# Editing a nanobody against a Stage 0 sporulation protein A homolog

The surface covered by the nanobody was largely helical, with aromatic and aliphatic side chains lying beside a stretch rich in acidic residues. It belonged to the Stage 0 sporulation protein A homolog from Eubacteriales. All structures and outcomes described here were predicted by computation, and none was tested experimentally.

Target sequence: MNTEILIIEDDDLVRQGIVDILELKGWNAVAAKSCSEALVRIRGEEYMLYVLDMKLPDGNGIMLCREIRRYTDNPILFLSAYDSEEFIVEGFGAGANDYVIKPFRTFEFIARIKALLRRTGMQNGKKVKKGIKSGEYELDLQKQILQKDGVRIDLTRTEYQILCSLLANAPNLVAREFLLDTIWDFNENYIDDNTLSVHMNRLRKKLTAENEQDPIETKRGVGYAWTLKAEDVYDEI

Starting nanobody: QLQLVESGGGLVQAGGSMRLSCAASRNVIHYGIGWHRQAPGKQRELVAKILALLIKYADSVKGRFTISRDNTKNTVYLQMNSLKVEDTAVYYCAAIRRVRGEDYWGQGTQVTVSS

Backbone model:
Amino acid sequence: MNTEILIIEDDDLVRQGIVDILELKGWNAVAAKSCSEALVRIRGEEYMLYVLDMKLPDGNGIMLCREIRRYTDNPILFLSAYDSEEFIVEGFGAGANDYVIKPFRTFEFIARIKALLRRTGMQNGKKVKKGIKSGEYELDLQKQILQKDGVRIDLTRTEYQILCSLLANAPNLVAREFLLDTIWDFNENYIDDNTLSVHMNRLRKKLTAENEQDPIETKRGVGYAWTLKAEDVYDEI
Amino acid sequence: QLQLVESGGGLVQAGGSMRLSCAASRNVIHYGIGWHRQAPGKQRELVAKILALLIKYADSVKGRFTISRDNTKNTVYLQMNSLKVEDTAVYYCAAIRRVRGEDYWGQGTQVTVSS
């Protein structure tokens, strides 16, 4: 089944390149080359994913991001010329779900789009998810047990909630606001950014030995991402 | 504006089963979404909620009720098994984002469990 994606990019070569990549993967792409054209599309139809350049000739992508959020919670992927922390933070504040640096690697771009579309339910069929496997780590959702190389790692409630959020969204970035909201909602106790950072650090220490590569990447001012490839594990049917 | 519409309520005998549905007018993937209920003369209480991979149930319904979601239909379900007279209430669907202070509620659906 084809998925309808709105591409908002003013550079003709970049826009056509993105359209070509998406159509090769079986996704339908609709393109807009300006803010004014994008607004017509955004107000007229809901798309399954929005790919949005941060800079446009007649406006900026952050304003468009806010406009999209008036109509839908469907994912928004920013395209950025470089990794400007301030601009990326503003984009996430406006409702973006992830970003890609231009010029982008095709397989990275596709992988991020696939992950975003999976969360919107663009995948056909459903199965009972038993857990998630990623590198040496295996999470059992039914027992709420994390193992590394078959050895159990004991997590606090908050650490488990953080881990679940990161793994569910891997390799996409998970905003600090989302983690704070999740923890507050499920623990019925507000926590702030400093407390989140403490829990995150404790989780990291449990996941890796001192000389091992950390599977969690911090994007300052924005959030965190689980960097290892994650695969869902389902019950036998 | 997000709208939530419940369906599936009605009358059922004790020991029976019922499935409630909550249809959202748009995608709610970033909301804690679930079910609350209010019995006559009682305060509204959480029944079940889901966000990402996390699920929480009230102690009184654990093992009997199951929450699930279908993101392709923007719908959240509550499967209620082994129903008791004490489960009689108006059941409300809610979508909540605590950090943003956003609360959206449906109009409710009546569930009546007869002995």

Residues are numbered sequentially along each chain, without an antibody numbering scheme. Initially, the binder's CDR2 placed Leu51, Leu53 and Leu54 against a mostly nonpolar target patch that included Tyr160, Cys164 and Phe186. Its CDR3 met the target's Glu177, Asp181, Trp184 and Asp185.

## Round 1: R97K+R98V

Binding was modelled for R97K+R98V, and the result was a large loss relative to the starting design, which remained the current lead. The binder's Arg98 had rested against target Trp184 and formed a salt bridge with Asp185, whereas Arg97 had only grazed the target. The variant could not be placed reliably. Valine cannot form a salt bridge, a plausible cause, although the edits were not separated.

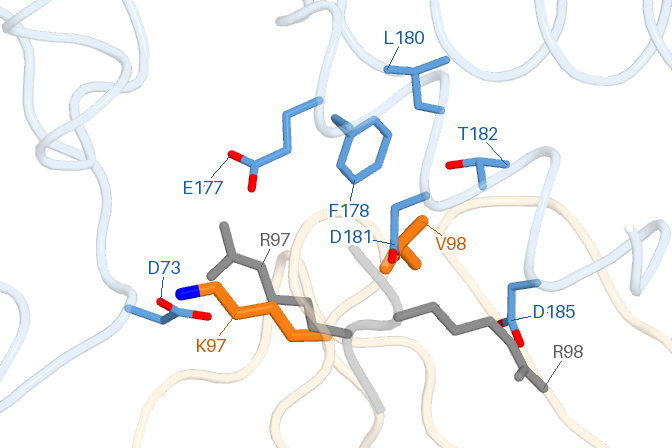
R97K+R98V laid onto the earlier pose near target Glu177, Asp181 and Asp185, with old side chains gray, new ones orange and target residues blue. Here and below, any dashes link polar atoms that lie close in one sampled model; a bond that most other predictions lack is treated as absent in the text.

## Round 2: R98E+V99Y

As a result of R98E+V99Y, predicted affinity fell. The binder's Val99 had nestled among target Glu177, Leu180, Asp181 and Trp184. No dependable structure emerged, but glutamate at binder position 98 would be expected to repel target Asp185, and tyrosine may have been too bulky for the valine's place.

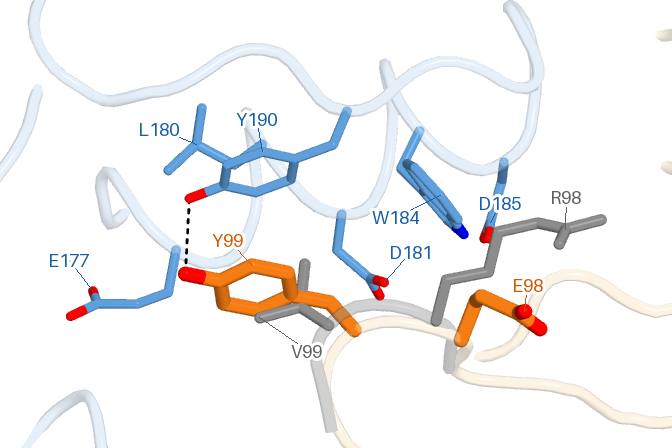
R98E+V99Y with target Glu177, Asp181, Trp184 and Asp185.

## Round 3: I96Q

When I96Q was made in this binder, predicted binding went up, and the variant became the current lead. The edited CDR3 residue stayed peripheral, brushing target Asp181 before and Asp185 afterwards. Nearby, binder Arg97 gained a salt bridge to target Glu177, and binder Arg98 gained one to Glu188 plus a hydrogen bond to the Trp184 backbone, although some contacts with target Asp185 were lost. The benefit was probably indirect, arising from how the loop settled.

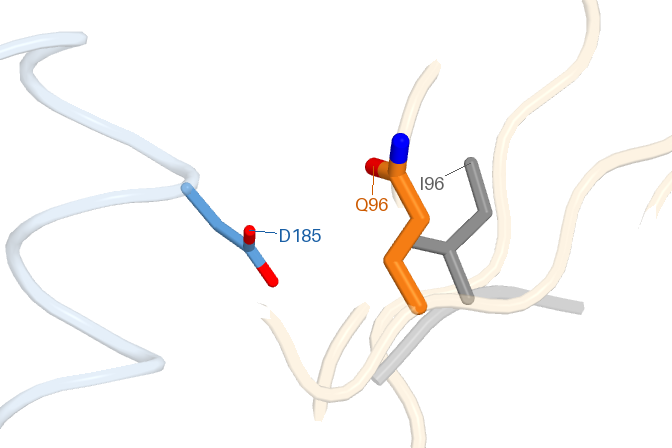
I96Q beside target Asp185.

## Round 4: V99H

What happened to computed binding with V99H was that it went down. Histidine kept the backbone hydrogen bond to target Asp181 and the contact with Glu177, but lost the valine's packing against Leu180, Asp181 and Trp184. Binder Arg98 also lost hydrogen bonds, and binder Lys49 its salt bridge to target Asp185. In this pose, the polar ring apparently fitted less well than a compact nonpolar group.

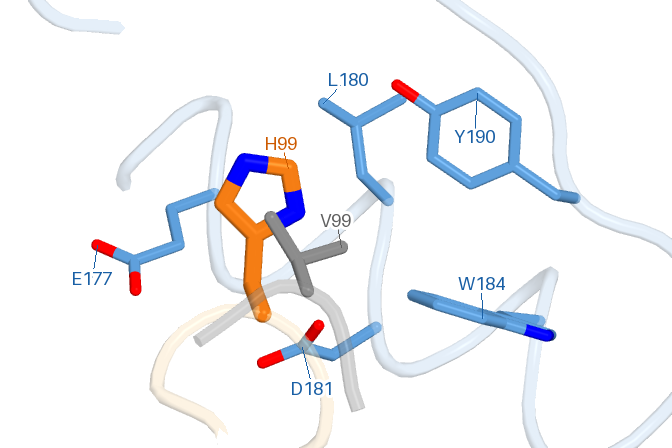
V99H with target Glu177, Leu180, Asp181 and Trp184.

## Round 5: K49W+V99R

For K49W+V99R, the predicted result was a loss of binding relative to the current lead. Binder Arg99 formed salt bridges with target Glu177 and Asp181 while still touching Leu180 and Trp184. In CDR2, Trp49 exchanged the lysine's salt bridge to target Asp185 for contact with Phe186. Binder Lys56 lost its pairing with target Glu188, and binder Arg97 switched from Glu177 to Asp181. The new charge pairs seemingly failed to repay the disruption.

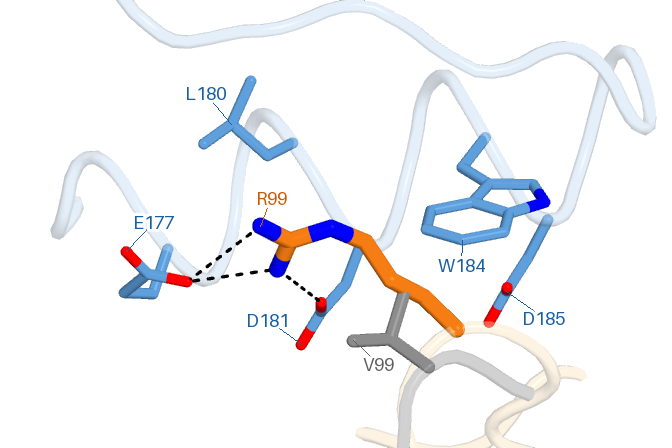
V99R near target Glu177, Asp181 and Trp184, with the old binder laid onto the new pose.

## Round 6: G32E+V99K

With G32E+V99K, much of the predicted affinity was lost, and the binder's placement became uncertain. Gly32 in CDR1 had lain just within reach of target Asp185, so glutamate may have brought like charges together. Lysine may also have disturbed the snug contacts of binder Val99.

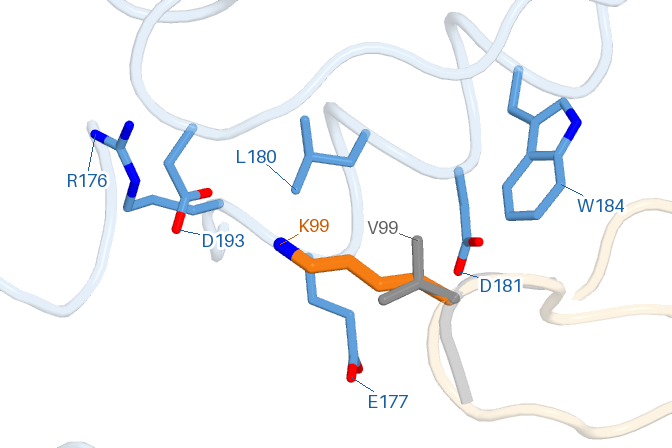
V99K laid onto the earlier pose near target Glu177, Leu180, Asp181 and Trp184.

## Round 7: L54W+R98D

When L54W+R98D was introduced, modelled binding dropped steeply. Binder Leu54 had fitted among target Tyr160, Gln161, Cys164 and Phe186, while binder Arg98 had paired with Asp185 and Glu188. Without a trustworthy structure, crowding by tryptophan and repulsion of aspartate both remained possible explanations.

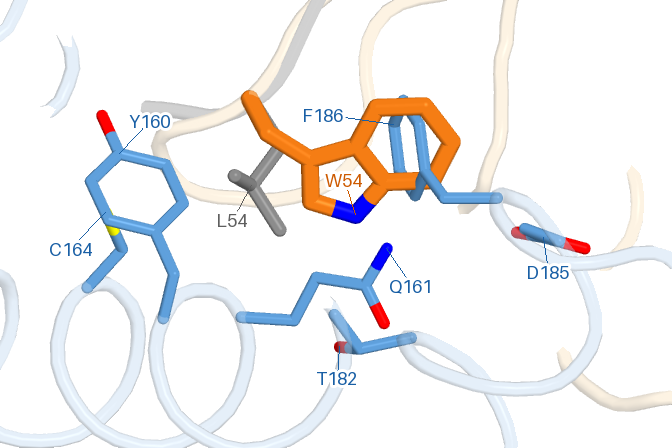
L54W laid onto the earlier pose among target Tyr160, Gln161, Cys164 and Phe186.

## Round 8: R98Q+R100T

What happened with R98Q+R100T was that predicted binding fell sharply. The edits removed the charges that had linked binder Arg98 to target Asp185 and Glu188, and binder Arg100 to target Glu177. No convincing pose was found. Both replacements were neutral, suggesting that polarity alone could not substitute for positive charge against this acidic surface.

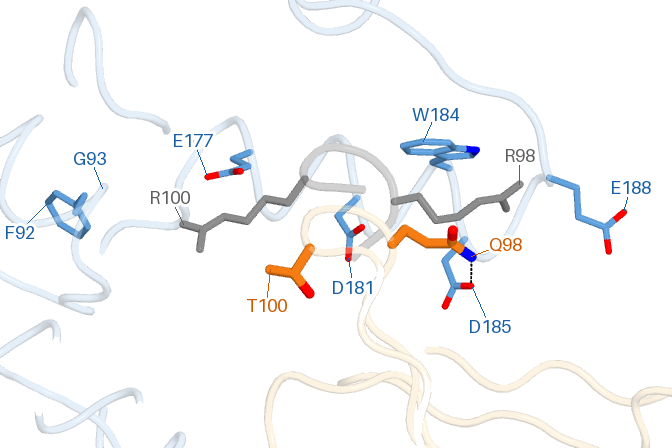
R98Q+R100T with target Gly93, Glu177, Trp184, Asp185 and Glu188.

## Round 9: K56E+V99H

Binding was computed for K56E+V99H, and the result was a gain over the current lead, so both edits were carried forward. In CDR2, Lys56 had paired with target Glu188; Glu56 paired with Arg157 instead, retaining contact with Phe186. The pose shifted, and binder His99 lay against target Asp181, Trp184 and Asp185, hydrogen bonding to the last through both side chain and backbone. Binder Lys49 gained a hydrogen bond to the target's Phe186 backbone but approached the like-charged Arg157. Since V99H alone had been unfavorable, Glu56 either outweighed its cost or supported a pose that suited histidine.

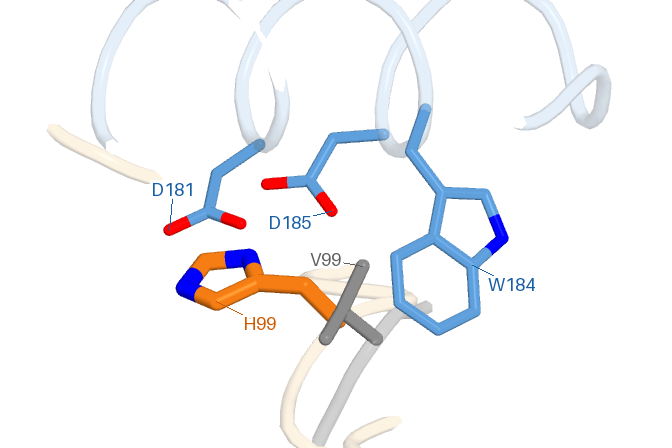
V99H near target Asp181, Trp184 and Asp185, with the old binder laid onto the new pose.

## Round 10: H30F

As a result of H30F, predicted affinity was essentially neither gained nor lost, and the edit was not kept. His30 in CDR1 had touched target Asp73 and hydrogen bonded to its backbone. Phenylalanine gave up that bond but added contacts with target Arg119 and Phe178, apparently an even trade.

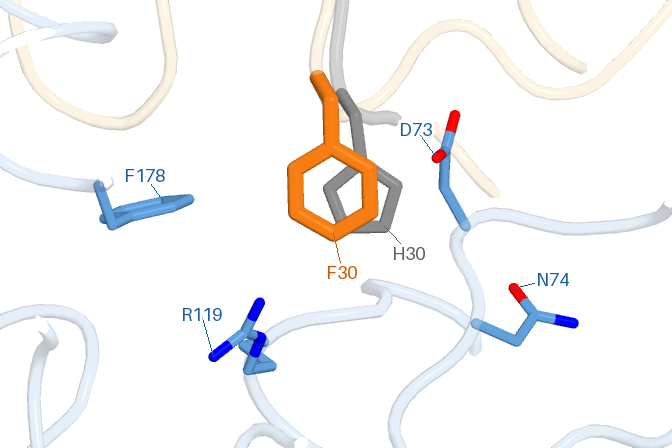
H30F with target Asp73, Asn74, Arg119 and Phe178.

## Round 11: L51V+L54M

When L51V+L54M was made, expected binding went far down. Binder Leu51 had contacted target Thr182, Asp185 and Phe186, sharing the last with binder Leu54. The variant had no well-defined pose. Both replacements were hydrophobic, so side-chain shape probably mattered at one or both CDR2 positions.

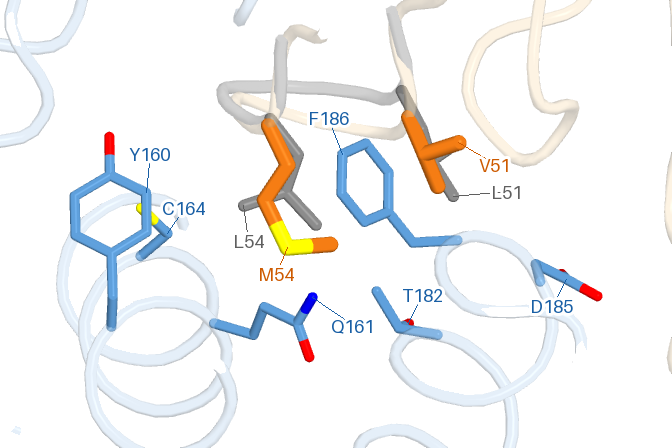
L51V+L54M with target Tyr160, Cys164, Thr182 and Phe186.

## Round 12: L54V

The effect of L54V was that predicted binding declined greatly. Valine still touched target Gln161, Cys164 and Phe186 but no longer reached Tyr160, and a new contact between binder Leu53 and target Ile132 did not compensate. Leucine's extra length appeared necessary to fill this site.

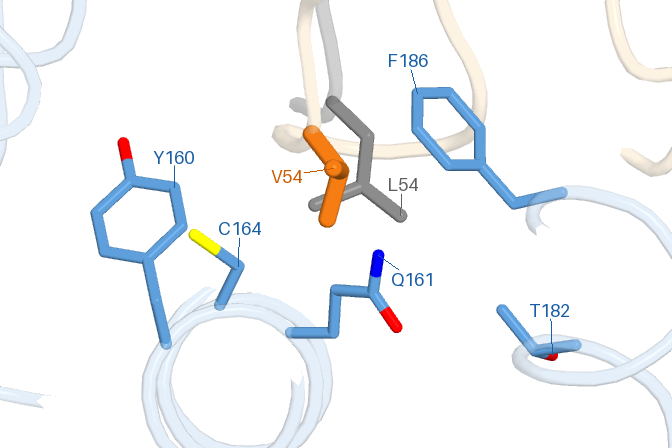
L54V among target Tyr160, Gln161, Cys164 and Phe186.

## Round 13: G32R+Q96I

Binding was modelled for G32R+Q96I, and the result was a gain, making this variant the current lead. Neither replaced residue had been in steady contact with the target. Arg32 reached from CDR1 to form a salt bridge with target Glu188, lean against Phe186 and hydrogen bond to the backbones of Asp185 and Phe186. The restored Ile96 only skimmed target Glu188, while binder Leu51 and Arg98 gave up some contact with Asp185. The contacts pointed to arginine as the likelier contributor, though no variant isolated it.

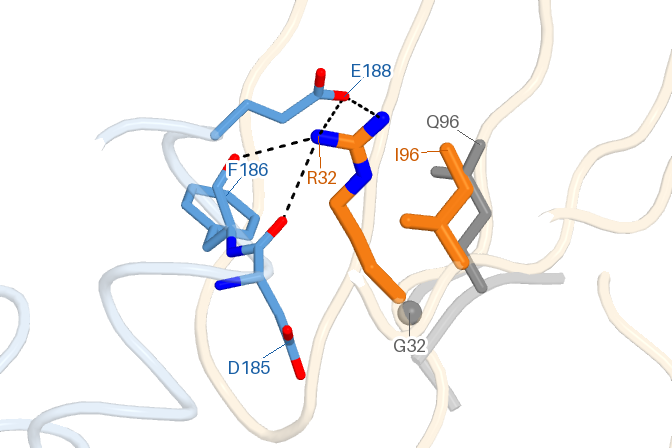
G32R+Q96I with target Asp185, Phe186 and Glu188.

## Round 14: H99I

As a result of H99I, computed affinity decreased, and histidine was retained. Isoleucine touched only target Asp181, losing the contact with Trp184 and the packing and hydrogen bonds with Asp185. Binder Arg32 also lost its bond to the target's Phe186 backbone. The shifted pose seemed to favor a ring capable of hydrogen bonding here.

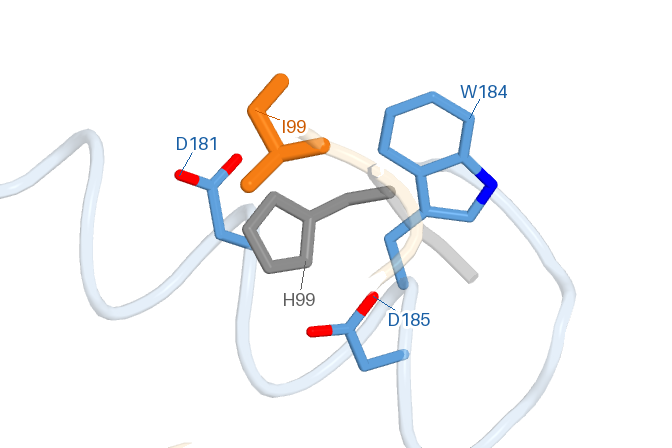
H99I with target Asp181, Trp184 and Asp185.

## The final design: G32R+K56E+V99H

The best design came from round 13. It had a confidently modelled interface and was predicted to bind far better than the starting nanobody.

Final sequence: QLQLVESGGGLVQAGGSMRLSCAASRNVIHYRIGWHRQAPGKQRELVAKILALLIEYADSVKGRFTISRDNTKNTVYLQMNSLKVEDTAVYYCAAIRRHRGEDYWGQGTQVTVSS

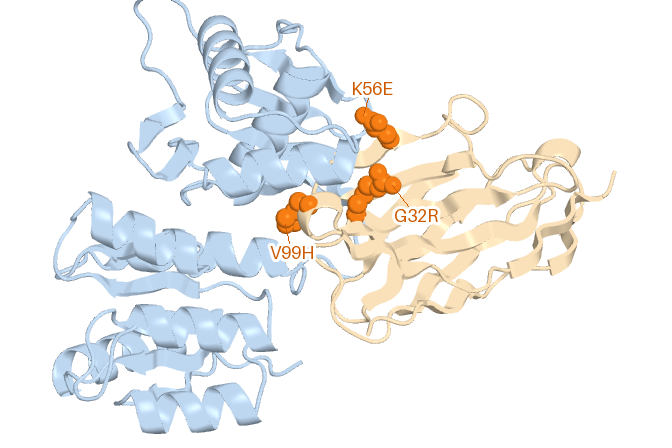
The whole final complex, with the target pale blue, the binder pale orange and side chains differing from the start as orange spheres.

## What this target wants from a binder

The predictions favored closely fitted CDR2 leucines at positions 51, 53 and 54, against the patch around target Cys164 and Phe186. The evidence was clearest for Leu54, which reached target Tyr160; Leu53 was never varied.

Around target Asp185 and Glu188, they favored arginines at binder positions 32 and 98, although both were edited only alongside other positions. Binder position 99 depended on context: valine was preferred to histidine in the earlier pose, whereas histidine was preferred to isoleucine once binder Glu56 paired with target Arg157. Binder position 30 accepted either histidine or phenylalanine.

The models argued against shortening binder Leu54, stripping arginines from CDR3, or placing acidic side chains at binder positions 32 and 98, opposite the target's own carboxylates.